Student: Which surface of the target does this antibody Fv cover? The target is 6-pyruvoyl tetrahydrobiopterin synthase from Dictyostelium discoideum.

Target sequence: MSRTVILTRREVFSSSHRLYSDKLSLEENKKIYGKCINSHGHNYVLEVSIKGAVKEDIGMFMNITELKEILKEKVMDKLDHKNLENDVPELKGIVTTTENLSIFIWDQLFPSLKDFLYEVKILETENNFVVYRGE

Starting binder: VH: QVQLVQSGAEVKKPGASVKVSCKGSGYTFAKWLVHWVRQAPGQRLEWIGEIYPHTGDKKYNQKFKGRVTLTVDISASTAYMELSSLRSEDTAVYYCARIPYVKPNNIWGQGTLVTVSS VL: DVVMTQSPLSLPVTPGEPASISCRSSQSLLALNFISSLNWYLQKPGQSPQLLIYGISNRASGVPDRFSGSGSGTDFTLKISRVEAEDVGVYYCMQPGENSYTFGQGTKVEIK

The predicted pose of the binder on its target:
Amino acid sequence: MSRTVILTRREVFSSSHRLYSDKLSLEENKKIYGKCINSHGHNYVLEVSIKGAVKEDIGMFMNITELKEILKEKVMDKLDHKNLENDVPELKGIVTTTENLSIFIWDQLFPSLKDFLYEVKILETENNFVVYRGE
Amino acid sequence: QVQLVQSGAEVKKPGASVKVSCKGSGYTFAKWLVHWVRQAPGQRLEWIGEIYPHTGDKKYNQKFKGRVTLTVDISASTAYMELSSLRSEDTAVYYCARIPYVKPNNIWGQGTLVTVSS
Amino acid sequence: DVVMTQSPLSLPVTPGEPASISCRSSQSLLALNFISSLNWYLQKPGQSPQLLIYGISNRASGVPDRFSGSGSGTDFTLKISRVEAEDVGVYYCMQPGENSYTFGQGTKVEIK
């Protein structure tokens, strides 16, 4: 019986954004989001985890280069060095909180990673992160 | 329970189109891929394509390129498969399904017979 | 595309006896991509296909332990340790891929 592992790939991307909801007045946005209504940026740390069995004949679950290529195409090329509101059409109408970004990244990855996808973790800062497991 | 329930049987003429529906219940419809598979009489199962409802991302079997369109209505928890320019060879039972790679759960619709005859 | 070839195509069985179904892929599933694997399905008369085995050797939910899958590379086997009357139907192997999912021809298991 094959043993199951969780394989994680870590990437860093830099994006600018602001927090603003089109469903709220300007006054409400200022009260809720404070300074974050103004454009600012983060160096996000993304950790994508997949779960699967080690293939007995080759001693690995997955070629890590394949995971790297999927992350590049589906996430890094779309978000890195981008403004999330102006340069990422798929985020239109979404308040780009770290929570919503984690869900977005999950949804970009799921068609490629299928039910192997276990967890998306995003560190917005050293002290603040979000974990999403597809719930 | 988790279910996929499909629309009823269809009879079509060559050259027409058919649109089969697949309603999911008992799970969060938009979070899972919906696959479409068909089985002509006496033949093997044949994959048609897949769609991710949250994003609308689609993949198609090259055999059906240009003739198949997959869509979803998230508010209705329903996926649709439309096949155009029908031929007699398209006579088959059409299934929607969730197909696992590493999860133990299997969910197939009951099947929809599409008959193409002159 | 990967071609899946099953043998035998017809398998008459006696209840209580073991049965074995072979599935061969045209390309090594180890050499494709990480998501390539092998599932086994049973389609009982008049029913939709039901998953028996996923990921080569894992039983799906509710599948009895008399069913087992094995194999690697190009050669895969489904075994039934003791065939029961409810096991009749057509068995399919299937390779789930990134852009194409391919099924074997099917093996019809019936009581002789």
């Amino acid at each position: 019986m094959s043993r199951t592992v969780i394989l994680t790939r870590r990437e860093v991307f830099s994006s600018s954004h602001r927090l603003y909801s089109d469903k709220l007045s300007l006054e409400e946005n200022k009260k809720i989001y404070g300074k974050c209504i103004n454009s600012h940026g983060h160096n996000y740390v993304l950790e994508v985890s997949i779960k699967g069995a080690v293939k007995e004949d080759i001693g690995m679950f997955m070629n890590i280069t394949e995971l790297k290529e999927i992350l590049k195409e589906k996430v890094m090329d779309k978000l890195d060095h981008k403004n999330l509101e102006n340069d990422v059409p798929e985020l239109k109408g979404i308040v780009t909180t770290t929570e919503n970004l984690s869900i977005f990244i999950w949804d970009q990855l799921f068609p490629s990673l299928k039910d192997f996808l276990y967890e998306v973790k995003i560190l917005e800062t050293e002290n603040n992160f979000v974990v999403y497991r597809g719930e | 329970q988790v279910q996929l329930v499909q629309s009823g049987a269809e009879v079509k003429k060559p050259g027409a189109s058919v649109k089969v529906s697949c309603k999911g219940s008992g799970y969060t419809f938009a979070k899972w891929l919906v696959h479409w598979v068909r089985q002509a009489p006496g033949q093997r199962l044949e994959w048609i394509g897949e769609i991710y409802p949250h994003t609308g991302d689609k993949k198609y079997n090259q055999k059906f390129k240009g003739r198949v369109t997959l869509t979803v209505d998230i508010s209705a928890s329903t996926a649709y498969m439309e096949l155009s320019s029908l031929r007699s060879e398209d006579t088959a039972v059409y299934y929607c399904a969730r197909i696992p790679y590493v999860k133990p759960n299997n969910i197939w619709g009951q099947g929809t017979l599409v008959t193409v005859s002159s | 595309d990967v071609v899946m070839t099953q043998s035998p195509l017809s398998l008459p069985v006696t209840p209580g006896e073991p049965a074995s179904i072979s599935c061969r892929s045209s390309q090594s599933l180890l050499a494709l991509n990480f998501i390539s694997s092998l599932n086994w399905y049973l389609q009982k008369p008049g029913q939709s296909p039901q998953l028996l085995i996923y990921g080569i050797s894992n039983r799906a939910s509710g599948v009895p332990d008399r069913f087992s899958g094995s194999g690697s590379g190009t050669d895969f086997t489904l075994k039934i340790s003791r065939v029961e009357a409810e096991d009749v139907g057509v068995y399919y192997c299937m390779q789930p891929g990134e852009n194409s999912y391919t099924f074997g021809q099917g093996t019809k298991v019936e009581i002789k």

Tutor: It covers helical patches and neighbouring loops. With each chain numbered sequentially, the binder's heavy chain meets target Asp107, Phe110, Pro111 and the loop from Lys114 to Phe116. Its light chain reaches target Lys55, Asp57, Ile58, Glu66 and a hydrophobic patch around Met62, Leu113 and Phe116. All structures and outcomes here are computed, and none is measured experimentally.

Student: What happens with phenylalanine in place of heavy Leu33?

Tutor: Computed binding goes down. The ring keeps leucine's contacts with target Phe110 and Lys114 and adds Pro111, but heavy Tyr52 loses its hydrogen bond to target Asp107, and heavy Trp32 leaves Phe110. The extra bulk may displace its neighbours. Leucine stays.

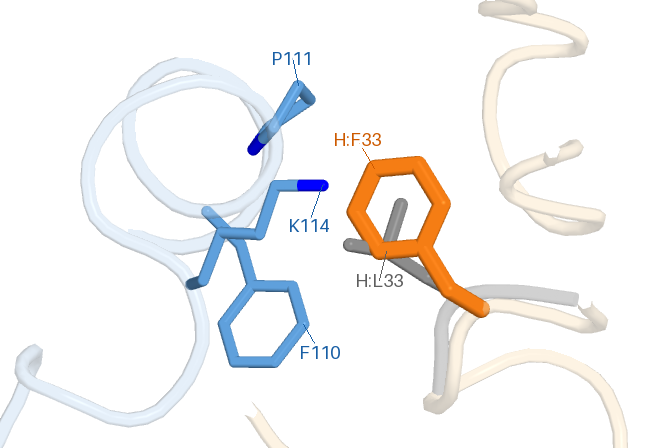
Phenylalanine (orange) in place of heavy Leu33 (gray), with target Phe110, Pro111 and Lys114 in blue. Only one of the repeated predictions is pictured each time, with dashes for its possible hydrogen bonds; the discussion ignores those that don't recur across predictions.

Student: And asparagine in place of heavy Tyr101, with serine in place of light Asn33?

Tutor: The modelled interaction gets stronger, making this the running best. Asparagine makes less contact with the target loop than tyrosine, yet keeps the backbone hydrogen bond to Asp115 and still touches Phe116. Light 33 only grazes target Lys55 and Glu66 either way. The contacts don't explain the gain, and neither substitution can take sole credit.

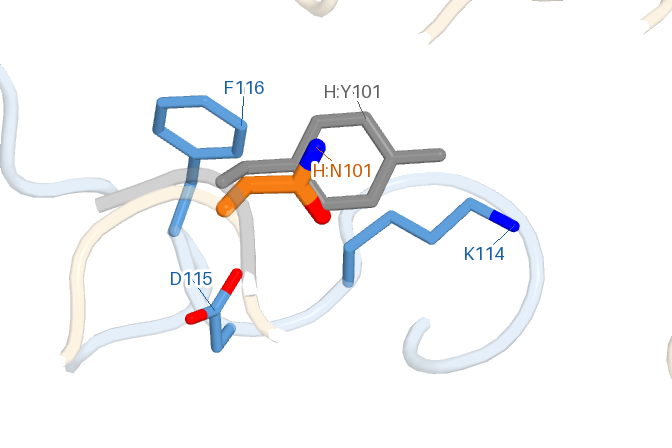
Asparagine in place of heavy Tyr101, beside target Lys114, Asp115 and Phe116.

Student: What about methionine in place of heavy Trp32 and tryptophan in place of light Tyr101?

Tutor: That pair is expected to reduce affinity, so it is dropped. Methionine only brushes target Phe110, where Trp32 rests, and light 101 loses its faint contact with target Lys114. Hydrogen bonds to target Gly134 and Asp115 also disappear. Either substitution could be responsible.

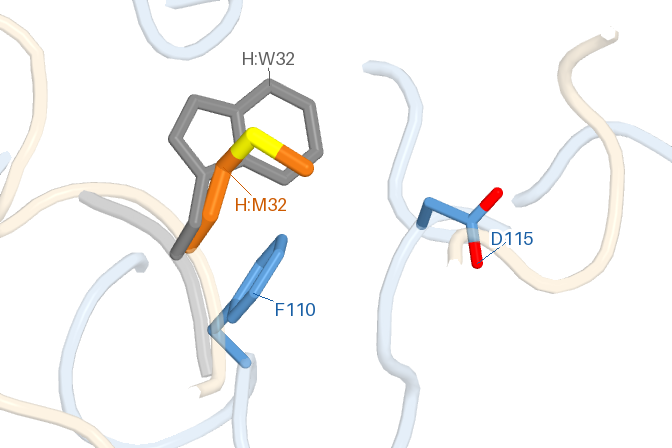
Methionine in place of heavy Trp32, with target Phe110 and Asp115.

Student: How does threonine fare in place of heavy Val102?

Tutor: It is expected to enhance affinity and joins the running best. Threonine is shaped much like valine and preserves the backbone hydrogen bond to target Asp115 and the contacts with Asp115 and Phe116. Its hydroxyl adds a hydrogen bond to that aspartate, plausibly explaining the gain.

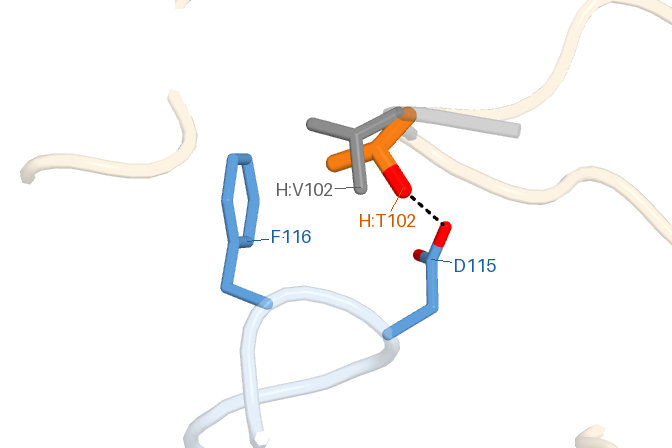
Threonine in place of heavy Val102, beside target Asp115 and Phe116.

Student: Suppose we have lysine in place of heavy Tyr52, and aspartate in place of both light Leu30 and light Tyr101?

Tutor: Computed binding falls sharply, and all three are discarded. The binder has no reliable predicted placement, so only the old contacts offer clues. Tyr52 bonds to target Asp107 and lies against Phe110 and Pro111. Leu30 sits by target Asp57 and Ile58, where a negative charge may be unwelcome.

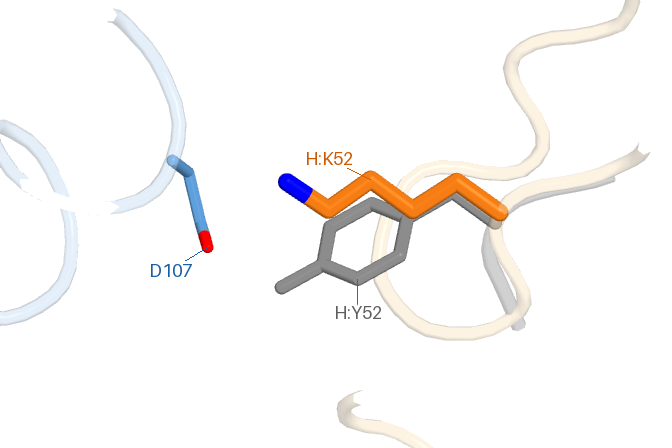
Lysine in place of heavy Tyr52, with target Asp107 and the old binder overlaid on the new pose.

Student: What of glutamate in place of heavy Asp57, plus alanine in place of light Ile35?

Tutor: The modelled interaction stays about level, so the running best stands. The longer glutamate retains target Pro111 and reaches Lys74 for a salt bridge, while alanine gives up isoleucine's contact with target Lys114.

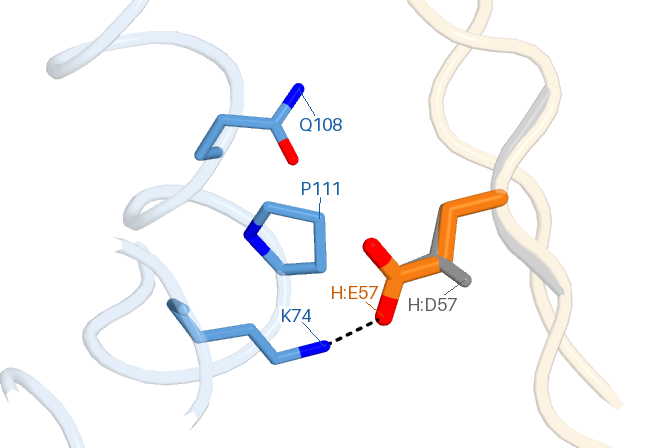
Glutamate in place of heavy Asp57, with target Lys74, Gln108 and Pro111.

Student: And alanine in place of light Ile35 alone?

Tutor: Computed binding hardly moves, and it isn't retained here. The contact with target Lys114 goes, but heavy Lys59 bonds to the backbone of target Pro111 and heavy Lys103 pairs with target Asp115, perhaps compensating.

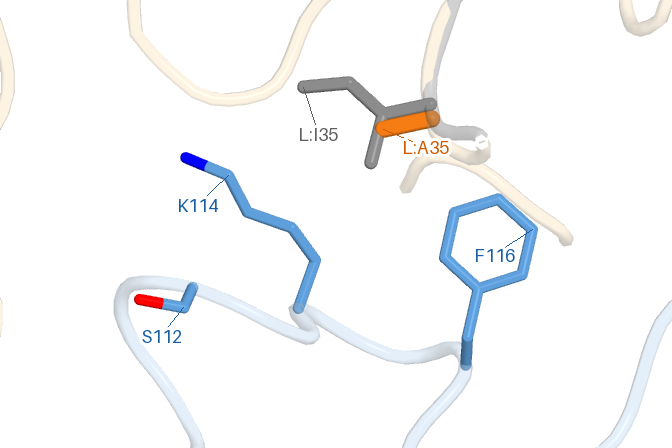
Alanine in place of light Ile35, near target Ser112, Lys114 and Phe116.

Student: What does tyrosine do in place of heavy Trp32?

Tutor: It is expected neither to help nor to hurt, so tryptophan remains. In the running best, tryptophan leans on target Asp115, whereas tyrosine finds no lasting partner. That particular contact seems dispensable.

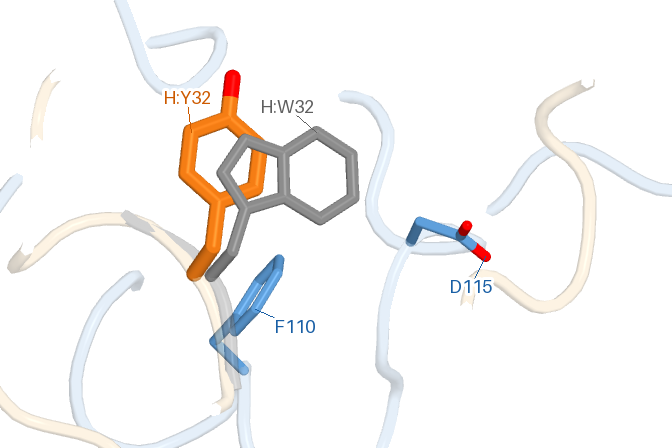
Tyrosine in place of heavy Trp32, with target Phe110 and Asp115.

Student: And tyrosine in place of heavy His54?

Tutor: Predicted affinity is essentially unchanged, and histidine stays. Either ring rests against target Asp107, so the larger one apparently adds little.

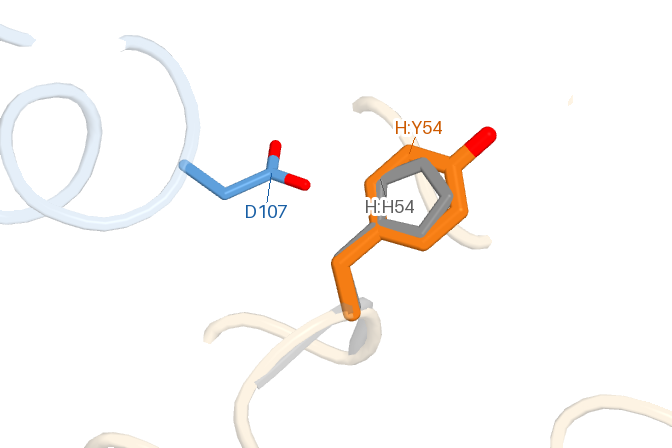
Tyrosine in place of heavy His54, beside target Asp107.

Student: This step puts valine in place of heavy Tyr52, alanine in place of heavy His54 and tryptophan in place of heavy Asn101. What follows?

Tutor: The modelled interaction gets much weaker, and none is kept. Valine holds target Pro111 but loses Phe110 and the hydrogen bond to Asp107, which alanine scarcely reaches. Tryptophan preserves the backbone bond to target Asp115 and adds contact with Lys114. Uncovering Asp107 and Phe110 is a plausible cause, though no substitution is isolated.

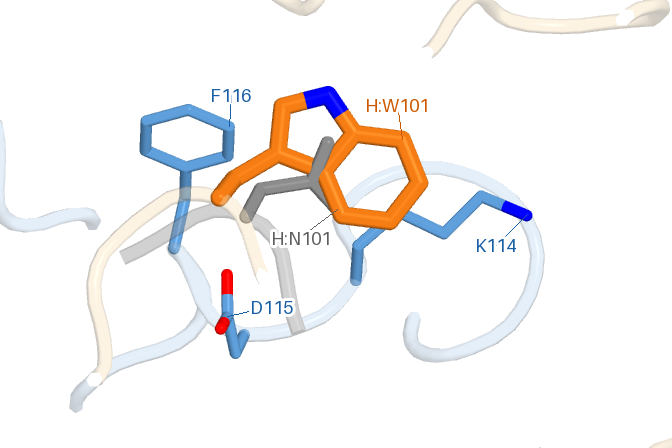
Tryptophan in place of heavy Asn101, beside target Lys114, Asp115 and Phe116.

Student: How about tyrosine in place of heavy Trp32, lysine in place of heavy His54 and threonine in place of heavy Pro100?

Tutor: Computed binding holds steady, leaving the running best as it is. Lysine adds a salt bridge with target Asp107, tyrosine trades target Asp115 for a glancing touch on Phe110, and heavy 100 stays marginal. Exposed salt bridges often yield little, because both charges must shed water.

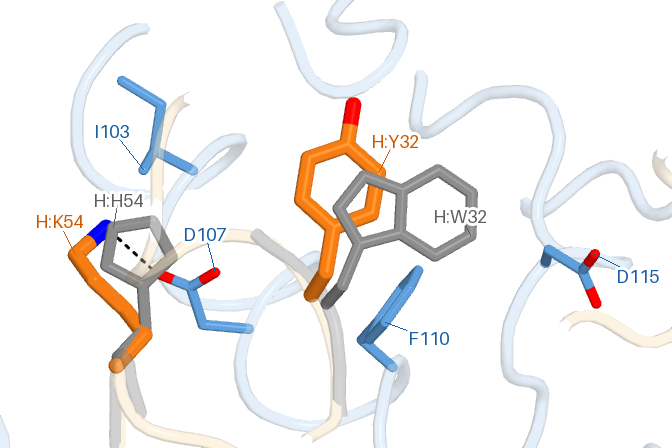
Lysine in place of heavy His54 and tyrosine in place of heavy Trp32, with target Ile103, Asp107, Phe110 and Asp115.

Student: What comes of asparagine in place of heavy Lys31, with alanine in place of light Ile35?

Tutor: Affinity is expected to stay about the same, so the pair is set aside. Asparagine, like lysine, bonds to the backbone of target Gly134, suggesting the charge is unnecessary. Alanine again lets go of target Lys114.

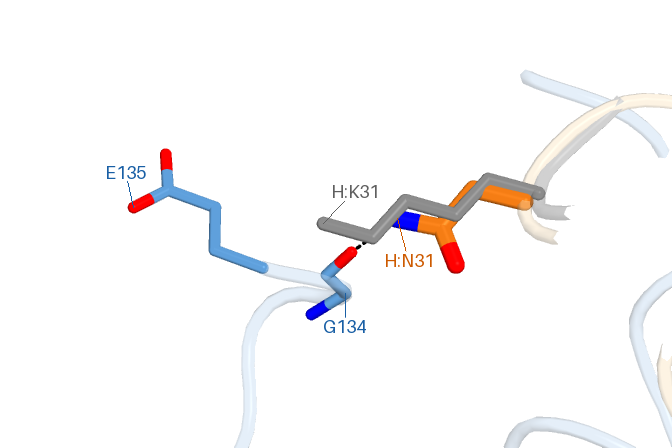
Asparagine in place of heavy Lys31, beside target Gly134 and Glu135.

Student: And asparagine in place of heavy Lys31, valine in place of heavy Thr102 and asparagine in place of light Ser33?

Tutor: The modelled interaction is about as strong, and the running best carries on. Heavy 31 keeps its bond to target Gly134, and light 33 remains peripheral. Valine loses the hydroxyl bond to target Asp115, while heavy Lys103 regains a backbone bond there. Threonine's advantage may therefore depend on its surroundings.

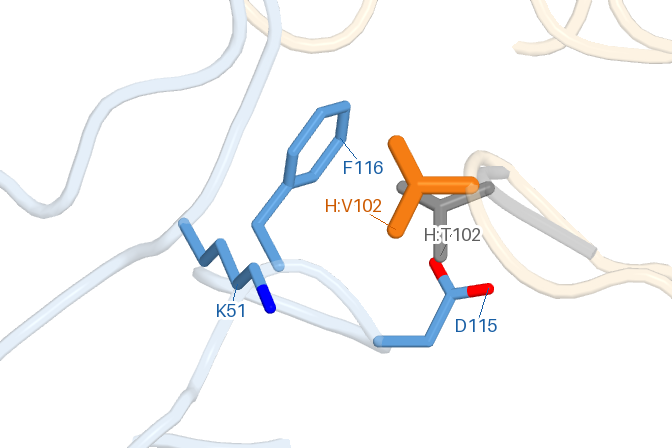
Valine in place of heavy Thr102, with target Lys51, Asp115 and Phe116.

Student: What about alanine in place of light Leu30 and lysine in place of light Ala31?

Tutor: Computed binding shows no clear shift, and neither is adopted. Alanine keeps target Asp57 but loses Lys55 and Ile58, and light 31 has no stable contact before or after. New backbone hydrogen bonds from the light chain to target Lys55 and Asp57 may offset the loss.

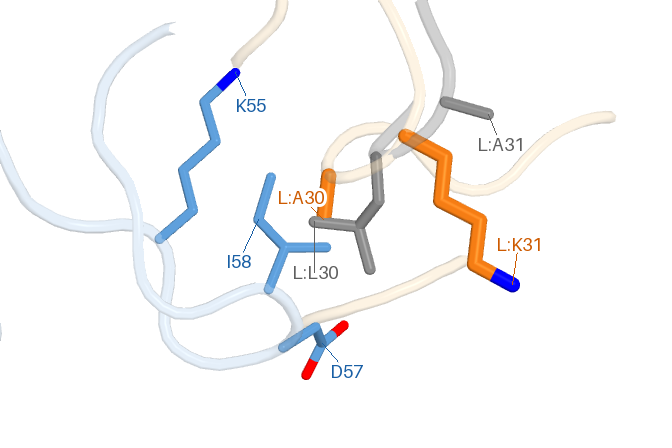
Alanine in place of light Leu30 and lysine in place of light Ala31, with target Lys55, Asp57 and Ile58.

Student: And asparagine in place of heavy Lys31, glutamate in place of heavy Asp57 and alanine in place of light Ile35?

Tutor: Together they are expected to help slightly, giving a new running best. Asparagine keeps the bond to target Gly134, glutamate gains the salt bridge with target Lys74, and alanine releases target Lys114. Heavy Lys59 also engages target Pro111, and light Glu98 meets target Ser112. The subsets tried earlier come out level, so the small gain belongs to the combination.

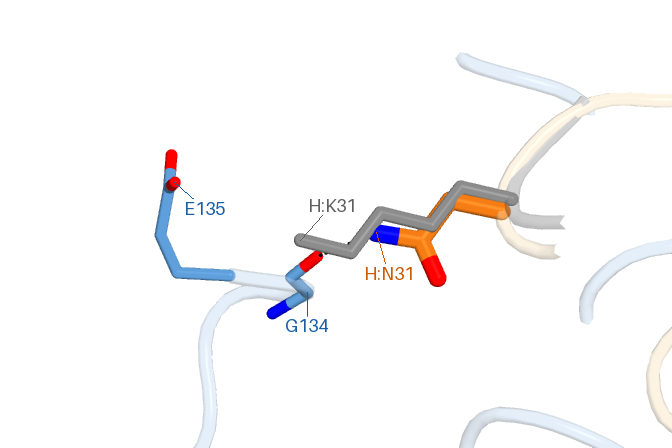
Asparagine in place of heavy Lys31, near target Gly134 and Glu135.

Student: Which design is best overall?

Tutor: That one, with computed binding far above the start. It carries heavy Asn31, Glu57, Asn101 and Thr102, and light Ser33 and Ala35.

Its sequence: VH: QVQLVQSGAEVKKPGASVKVSCKGSGYTFANWLVHWVRQAPGQRLEWIGEIYPHTGEKKYNQKFKGRVTLTVDISASTAYMELSSLRSEDTAVYYCARIPNTKPNNIWGQGTLVTVSS VL: DVVMTQSPLSLPVTPGEPASISCRSSQSLLALSFASSLNWYLQKPGQSPQLLIYGISNRASGVPDRFSGSGSGTDFTLKISRVEAEDVGVYYCMQPGENSYTFGQGTKVEIK

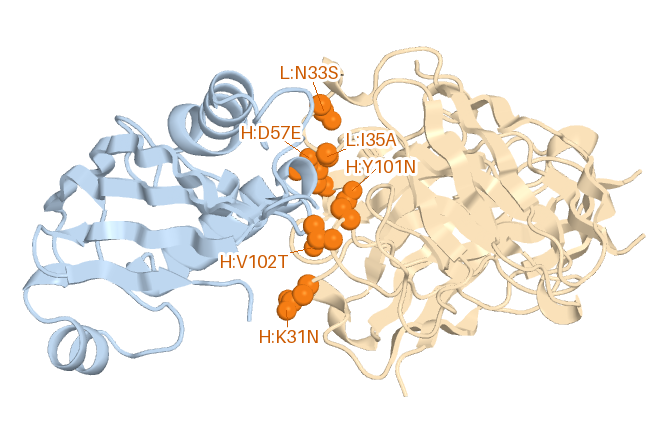
The whole complex, with the target pale blue, the binder pale orange and side chains differing from the start as orange spheres.

Student: So what does this target want from a binder?

Tutor: At target Asp115 and Phe116, the predictions favor backbone hydrogen bonds from heavy 101 and 102, with a small hydroxyl-bearing side chain at 102. Asparagine suits heavy 101, at least alongside light Ser33. Against target Asp107, Phe110 and Pro111, they favor tyrosine at heavy 52, which offers both a ring and a hydrogen bond. Both steps replacing it fare far worse, although each includes other substitutions.

Heavy Glu50 pairs with target Lys114, and light Phe34 covers the hydrophobic patch, but neither is ever varied. Glutamate at heavy 57 reaches target Lys74 and is favored only in combination. Heavy 31 and 54 and light 35 tolerate some variety. The predictions argue against phenylalanine at heavy 33 and, less certainly, against an acid at light 30 or combining methionine at heavy 32 with tryptophan at light 101.